Substitutions in a minibinder designed against a viral adenine-specific methylase

The target was an adenine-specific methylase, or possibly one domain of it, from an unclassified Caudoviricetes virus.

Target sequence: MKQAEDQTTIDAFAAPTVASHYQALAPCTLNRVSGKRWLGSETPDDVRSKQRTPKWLFNVLNKRYGGPDGFNLDAAADAENSHCIAHYNEEQNSLLQEWASYEYVFCNPPFDDLNPWVEKAIAECKLGKNVTVAMILPHDVSVAWAHRAIINSAEIIHVISDGKASGRVAFIDPISKKPRKKNNKGTMICIFKSKKKMCKTLYLSRTALEVEGGGEY

Starting 64-residue binder: MSEEEKIEELQEKTKRNLRRLMRKGALDNVEQYLENVKPYMKYFDEPTLEFLRDIEEKVKELKS

Predicted structure:
């Protein structure tokens, strides 16, 4: 019944690559645009700036925005903590890599320098025809990177309180590997898409999202 | 979900992702994907392993 269709399909699709040109598109040699390099992971502060996504949050975003098969790329993760088989770790420097060929991309970037991550997501969505990037961001709407993210988003989720329990997401600490007891920042999630017509804005409680995502850490 | 169901889903998603990457010509990403699945290959069935070998050979040919 089912046959090895893969062999014939593979040969038909071995076309020239967009990925072979990505080195010229990303200015990987810029030492500092906003004072920090993503590749500076040798200090404890650089490690601590990399909050890990609790499983429930990945699950709900995956369900809502991961397309038919779920997210295909975790753009900022190590193999140990990645939610996807495909990922880019700090040594590889995700900003220099191609995202668009994966089509459905999850990204929880380090929060110490967000501008290049927001611009990367925007650029990748323009390069592909059907690219979706779901990006976790702190809720600080009055700064320049947030302007770019908000204006270019197809959908924004503002994570709020339910009126009793806090709306603050407990991200996983990369050192202790446990949910952090305190998070000083609210969370918004920006959905970038290749085909954006209007921005849809949602206010969803952290507790409701946690239930929808299965509650796992 | 059982461990067997997780492996079957991984096999199918692996094949779909590799087909997509090949179709888009993203050969560096194909190579990285092949490297990333290595820890799971001992659980894959023979048709999937043959598919991975065919992809690996084609990528080497296209990059030579």
């Amino acid at each position: 019944m089912k046959q090895a269709e893969d062999q014939t399909t593979i040969d038909a699709f071995a076309a020239p690559t967009v990925a072979s040109h990505y080195q010229a598109l990303a200015p990987c040699t810029l030492n500092r645009v906003s004072g920090k390099r993503w590749l500076g992971s040798e200090t404890p502060d650089d490690v601590r700036s990399k909050q890990r996504t609790p499983k429930w949050l990945f699950n709900v975003l995956n369900k809502r925005y991961g397309g038919p098969d779920g997210f295909n790329l975790d753009a900022a993760a190590d193999a140990e903590n990645s939610h996807c088989i495909a990922h880019y770790n700090e040594e590889q420097n995700s900003l220099l890599q191609e995202w668009a060929s994966y089509e459905y991309v999850f990204c929880n970037p380090p929060f110490d320098d967000l501008n290049p991550w927001v611009e990367k997501a925007i650029a990748e969505c323009k390069l592909g025809k059907n690219v979706t990037v779901a990006m976790i961001l702190p809720h600080d709407v009055s700064v320049a990177w947030a302007h770019r993210a908000i204006i270019n988003s197809a959908e924004i989720i503002h994570v709020i309180s339910d009126g009793k329990a806090s709306g603050r997401v407990a991200f996983i600490d990369p050192i202790s590997k446990k949910p952090r007891k305190k998070n000083n920042k609210g969370t918004m999630i920006c959905i970038f898409k290749s085909k954006k017509k209007m921005c849809k804005t949602l206010y969803l409680s952290r507790t409701a999202l946690e239930v929808e995502g299965g509650g796992e850490y | 979900m059982s461990e067997e169901e997780k492996i079957e889903e991984l096999q199918e998603k692996t094949k779909r992702n590799l087909r997509r990457l090949m179709r888009k010509g993203a050969l560096d990403n194909v190579e990285q994907y092949l490297e990333n699945v290595k820890p799971y290959m001992k659980y894959f069935d023979e048709p999937t392993l043959e598919f991975l070998r065919d992809i690996e050979e084609k990528v080497k040919e296209l990059k030579s």

The target site included an acidic loop (Asp69 to Asn72), a second loop (Ile85 to Tyr88), and the nearby Glu98, Ser101, Tyr102 and Glu103. The binder faced it with helices 1 and 2. All structures and binding outcomes were computed, not measured. Each trial modified the best design so far, and only improvements were carried forward.

Trial 1. Together, p.Lys24Ser, p.Asn29Asp and p.Val37Ile were a probable wash for predicted binding. In a shifted pose, binder Ser24 traded a salt bridge with target Glu103 for a hydrogen bond to Ser101. Binder Asp29 bonded to target Tyr102 instead of Glu98 and Ser101, and binder Ile37 met target Ile85 more fully. Gains may have offset losses.

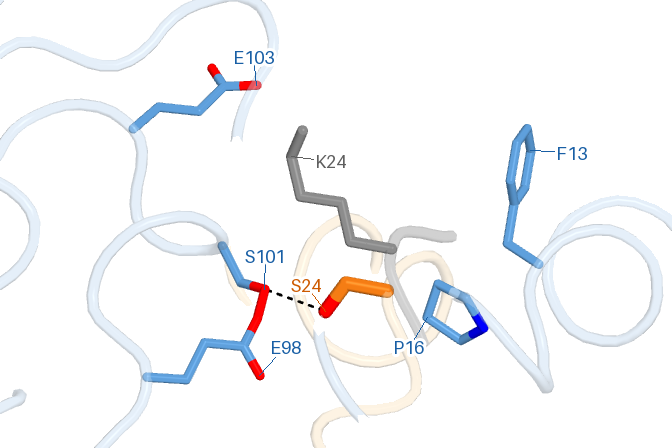
p.Lys24Ser near target Ser101 and Glu103, with the old side chain gray, the new one orange and target residues blue. Only one of the repeated predictions is pictured each time, with dashes for its possible hydrogen bonds; the text follows the consensus of the predictions, so the two can differ.

Trial 2. Computed binding placed p.Leu10Ile with p.Arg20Lys above the best design so far, and both were retained. These helix 1 positions kept their contacts, a hydrophobic one with target Ile85 and a salt bridge with Glu103, respectively. The gain may have arisen elsewhere, as binder Asn17 and Asn29 added hydrogen bonds, although Asn36 lost one.

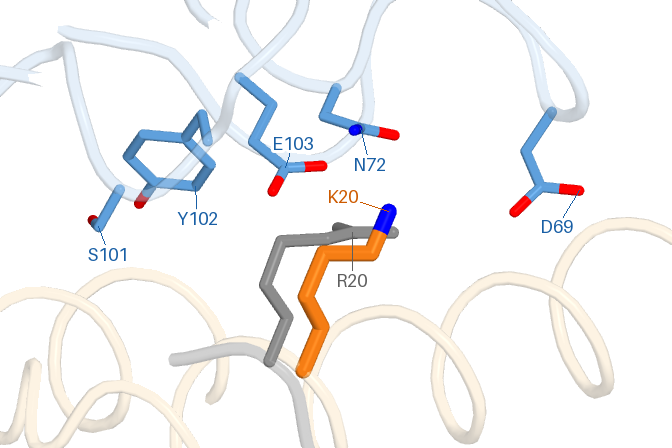
p.Arg20Lys with target Asp69, Tyr102 and Glu103.

Trial 3. The predicted effect of p.Glu50Gln was neutral. Neither side chain at this helix 3 position touched the target consistently, which probably made the charge unimportant.

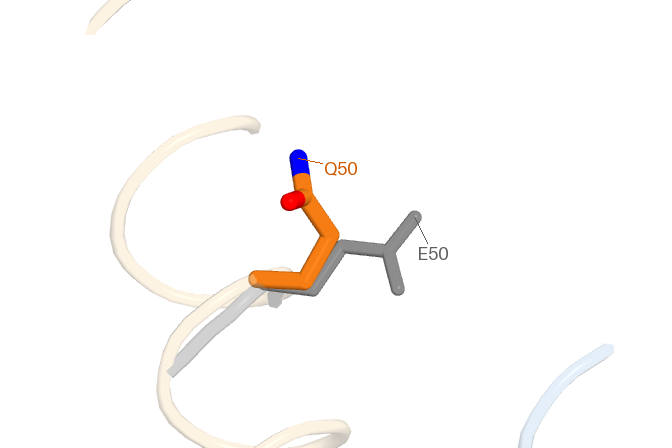
p.Glu50Gln, with the old binder overlaid on the new pose and no target residue close enough to draw.

Trial 4. The variant carrying p.Lys13Glu, p.Gly25Ala and p.Gln32Phe was predicted to bind far worse. It could not be placed reliably on the target. Binder Lys13 had hydrogen-bonded to the backbone of target Asp69 and Phe71, and binder Gln32 to target Gln92 and the His87 backbone. Glutamate and phenylalanine lack those donors, but no substitution was isolated.

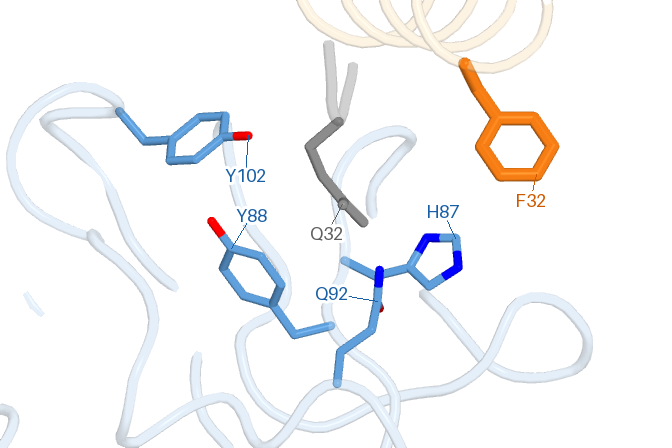
p.Gln32Phe overlaid on the earlier pose, with target His87, Tyr88 and Gln92.

Trial 5. In the model, p.Tyr33Leu made a looser binder. The helix 2 tyrosine had spanned target Ile85, Ala86 and Tyr102, whereas leucine missed Tyr102. Binder Asn29 also lost hydrogen bonds to target Glu98 and Ser101, suggesting that the ring helped seat the helix.

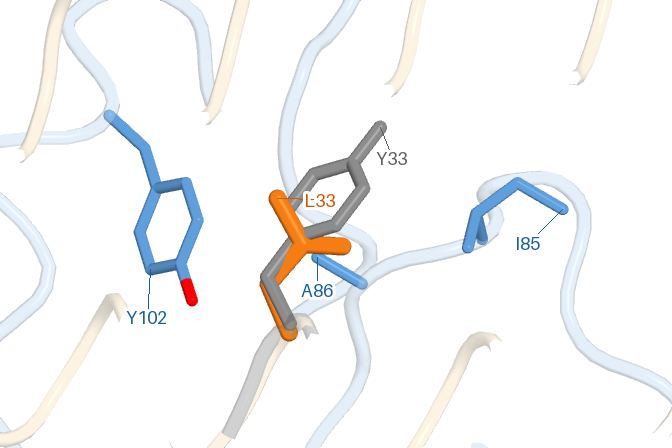
p.Tyr33Leu with target Ile85, Ala86 and Tyr102.

Trial 6. Against the best design so far, p.Lys13Gln ranked lower for predicted binding. Glutamine only grazed the target's Asp69 loop, losing the backbone hydrogen bonds. Lysine's reach and positive charge probably suited this acidic loop better.

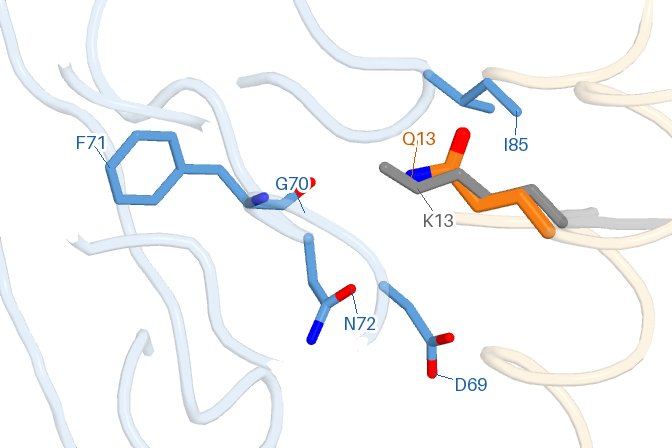
p.Lys13Gln with target Asp69, Phe71 and Asn72.

Trial 7. For p.Asn36Phe, the prediction was a large impairment. No dependable binding arrangement emerged. In helix 2, Asn36 had nestled against target Ile85, Ala86 and His87, hydrogen-bonding to the His87 backbone. Phenylalanine could not make that bond and may have been too bulky.

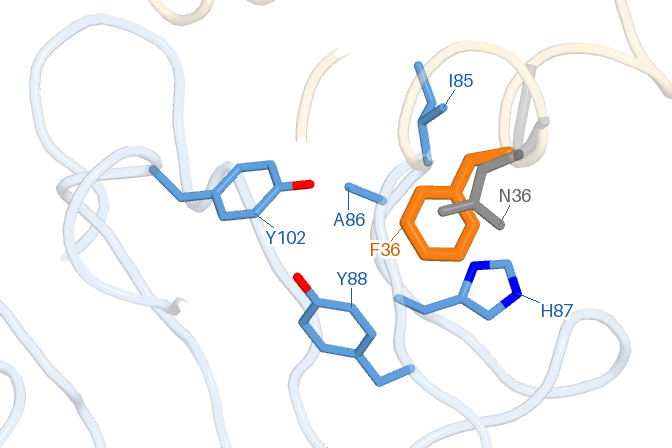
p.Asn36Phe overlaid on the earlier pose, with target Ile85, Ala86 and His87.

Trial 8. Computed binding put p.Lys24Gly far below the best design so far. Glycine removed the salt bridge with target Glu103 and most contact with Ser101, while binder Asn29 and Gln32 lost hydrogen bonds. Unlike serine in trial 1, it offered no replacement side-chain bond, and it may have loosened the end of helix 1.

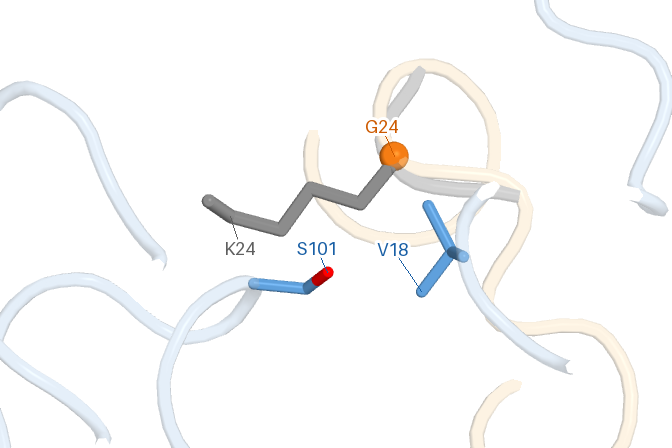
p.Lys24Gly with target Val18 and Ser101, the old binder overlaid on the new pose.

Trial 9. The call on p.Ile10Val, p.Lys24Thr and p.Gly25Ser was strongly unfavorable for predicted binding. The binder's placement became uncertain. Threonine could not preserve the salt bridge with target Glu103, but shortening the side chain facing Ile85 or replacing the binder's loop glycine may also have mattered.

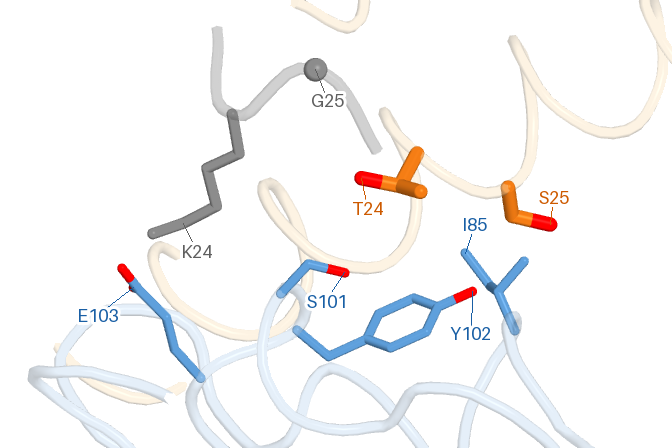
p.Gly25Ser and p.Lys24Thr overlaid on the earlier pose, with target Ser101, Tyr102 and Glu103.

Trial 10. With p.Ile10Met, p.Asn36Trp and p.Val37Tyr, modelled binding was judged far worse. No credible complex was obtained. All three original residues had touched target Ile85, and two large aromatic rings plausibly overcrowded that area.

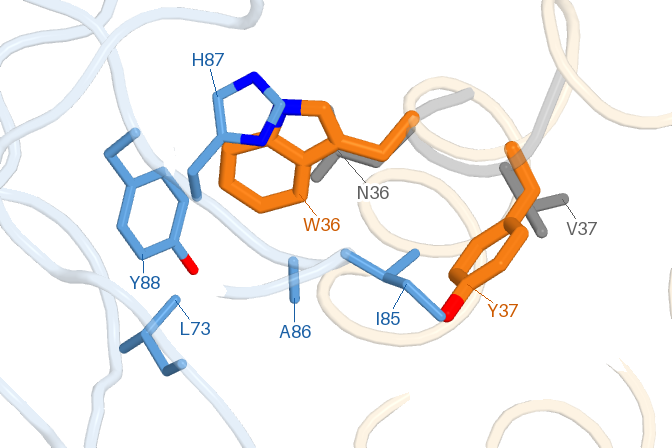
p.Asn36Trp and p.Val37Tyr overlaid on the earlier pose, with target Ile85, Ala86 and His87.

Trial 11. Combining p.Ala26Pro and p.Asn29Asp gave a much looser binder in the prediction. Its position was unresolved. Binder Asn29 had hydrogen-bonded to target Tyr88, Glu98 and Ser101. Aspartate might repel Glu98, but it was tolerated among the substitutions of trial 1, so a proline-constrained binder loop was also a possible cause.

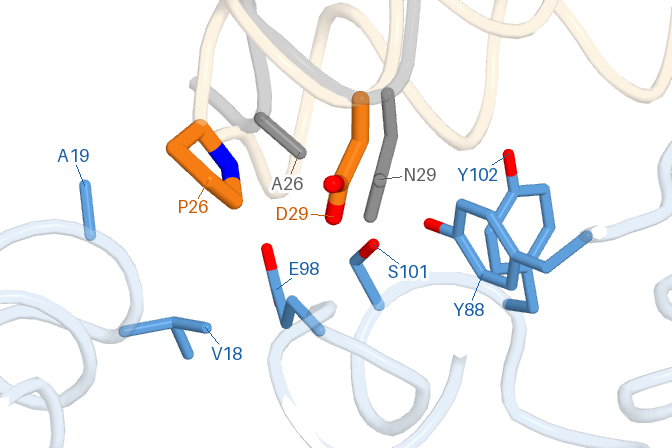
p.Asn29Asp and p.Ala26Pro overlaid on the earlier pose, with target Tyr88, Glu98 and Ser101.

Trial 12. The p.Lys24Met variant ranked far lower for predicted binding. It yielded no trustworthy pose. Methionine approximates lysine's length but cannot form a salt bridge or a strong hydrogen bond, suggesting that target Ser101 and Glu103 needed a polar partner.

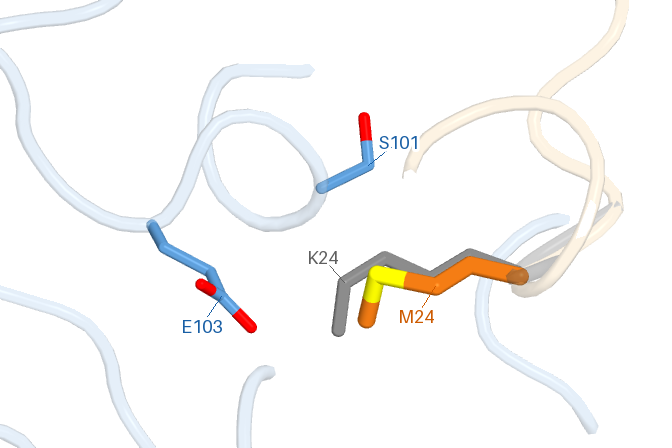
p.Lys24Met overlaid on the earlier pose, with target Ser101 and Glu103.

Trial 13. Jointly, p.Asn29Thr and p.Asn36His were a probable large impairment in the model. Binder His36 preserved the asparagine's contacts, whereas Thr29 still hydrogen-bonded to target Glu98 but no longer to Tyr88 or Ser101. This pointed toward position 29, although neither substitution was tested alone.

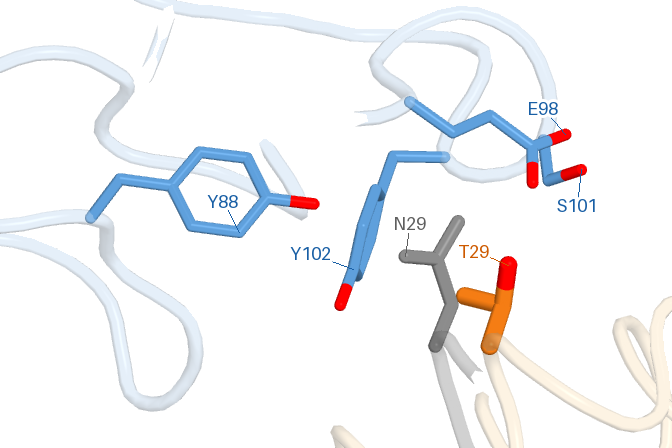
p.Asn29Thr with target Tyr88, Glu98, Ser101 and Tyr102.

Trial 14. The calculation placed binding by the p.Lys13Trp, p.Lys24Glu and p.Tyr33Val variant far below that of the best design so far. Binder Trp13 spread across target Asp69, Asn72, Ile85 and Ala86 but lost the backbone hydrogen bonds. Binder Glu24 brought a like charge close to target Glu103, and binder Val33 merely brushed target Ala86 and Tyr102. Each could have contributed.

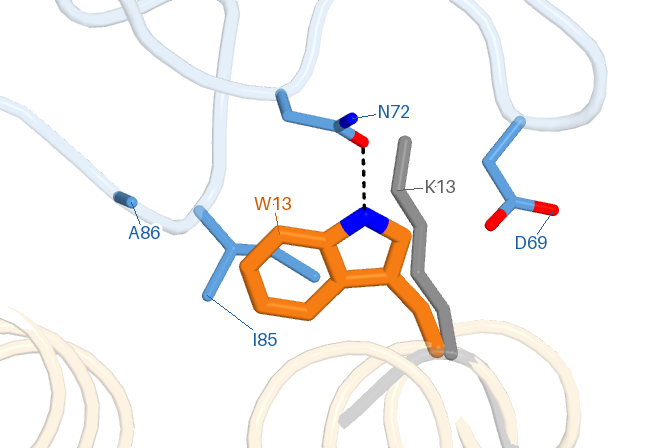
p.Lys13Trp with target Asp69, Asn72, Ile85 and Ala86, the old binder overlaid on the new pose.

Trial 15. The predicted effect of p.Glu12Asp, p.Gln32His and p.Val37Leu was favorable, and all were retained. Binder His32 kept the hydrogen bond to the target His87 backbone and the contact with Tyr88, but lost the bond to Gln92. Binder Leu37 still lay against target Ile85, and binder Asp12 had no persistent partner. These contacts did not explain the gain.

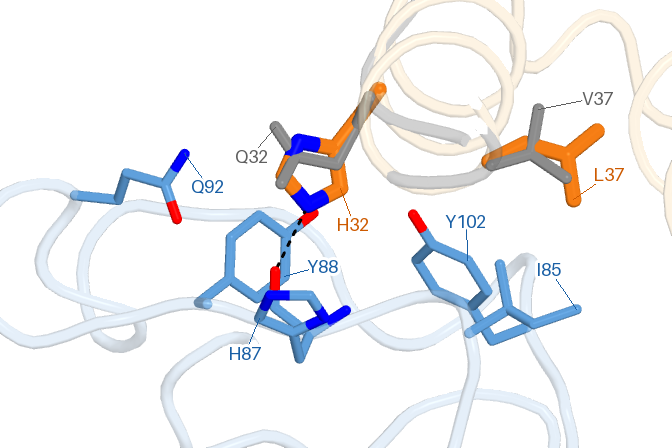
p.Gln32His and p.Val37Leu with target Ile85, His87, Tyr88 and Gln92.

Trial 16. With p.Asn17Val, predicted binding was judged better, and the substitution was retained. This helix 1 position exchanged a hydrogen bond to target Asn72 for nonpolar contact with it. The pose shifted, and binder Lys13 also settled against Asn72. A closer fit may have outweighed the lost bond.

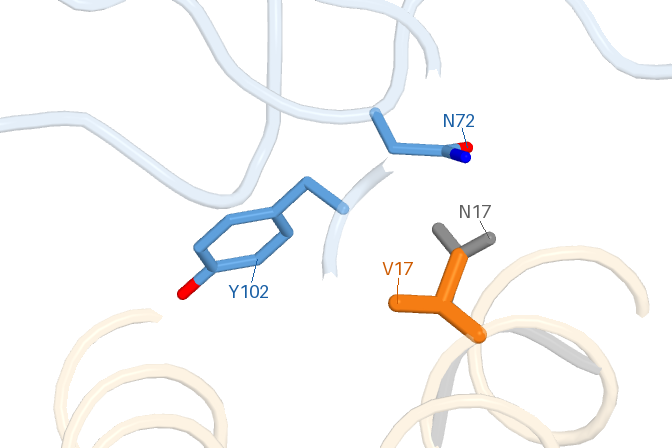
p.Asn17Val with target Asn72 and Tyr102, the old binder overlaid on the new pose.

The best design overall carried p.Leu10Ile, p.Glu12Asp, p.Asn17Val, p.Arg20Lys, p.Gln32His and p.Val37Leu. It was predicted to bind far better than the starting design, with a confidently modelled interface.

Final sequence: MSEEEKIEEIQDKTKRVLRKLMRKGALDNVEHYLENLKPYMKYFDEPTLEFLRDIEEKVKELKS

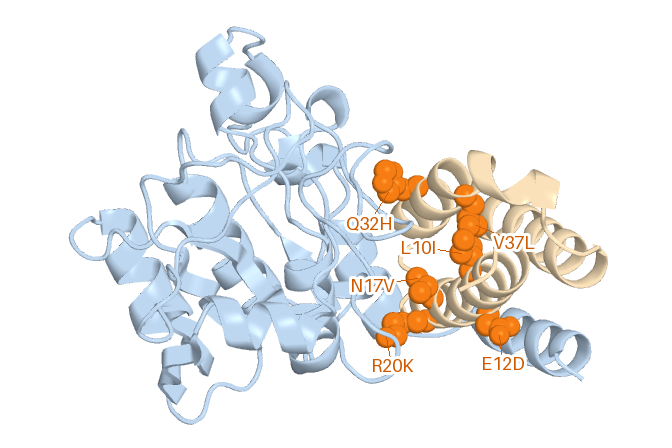
The final complex, with the target pale blue, the binder pale orange and side chains that differ from the start as orange spheres.

For this target, the predictions favored positive charge along binder helix 1: Lys13 and Arg16 at the target's Asp69 loop, and Lys20 and Lys24 at Glu103. Among them, a small hydrophobic residue at binder position 17 suited target Asn72. On helix 2, they favored Asn29 bonding to target Tyr88, Glu98 and Ser101, and hydrogen-bond donors at binder positions 32 and 36 for the target His87 backbone. Hydrophobic contact around target Ile85 came from an aromatic ring at binder position 33 and an aliphatic side chain at 37.

Single substitutions argued against glutamine at binder position 13, glycine or methionine at 24, leucine at 33 and phenylalanine at 36. Acidic residues at 13 or 24, threonine at 29 and large rings around target Ile85 also appeared unfavorable, though that evidence came mostly from combined substitutions.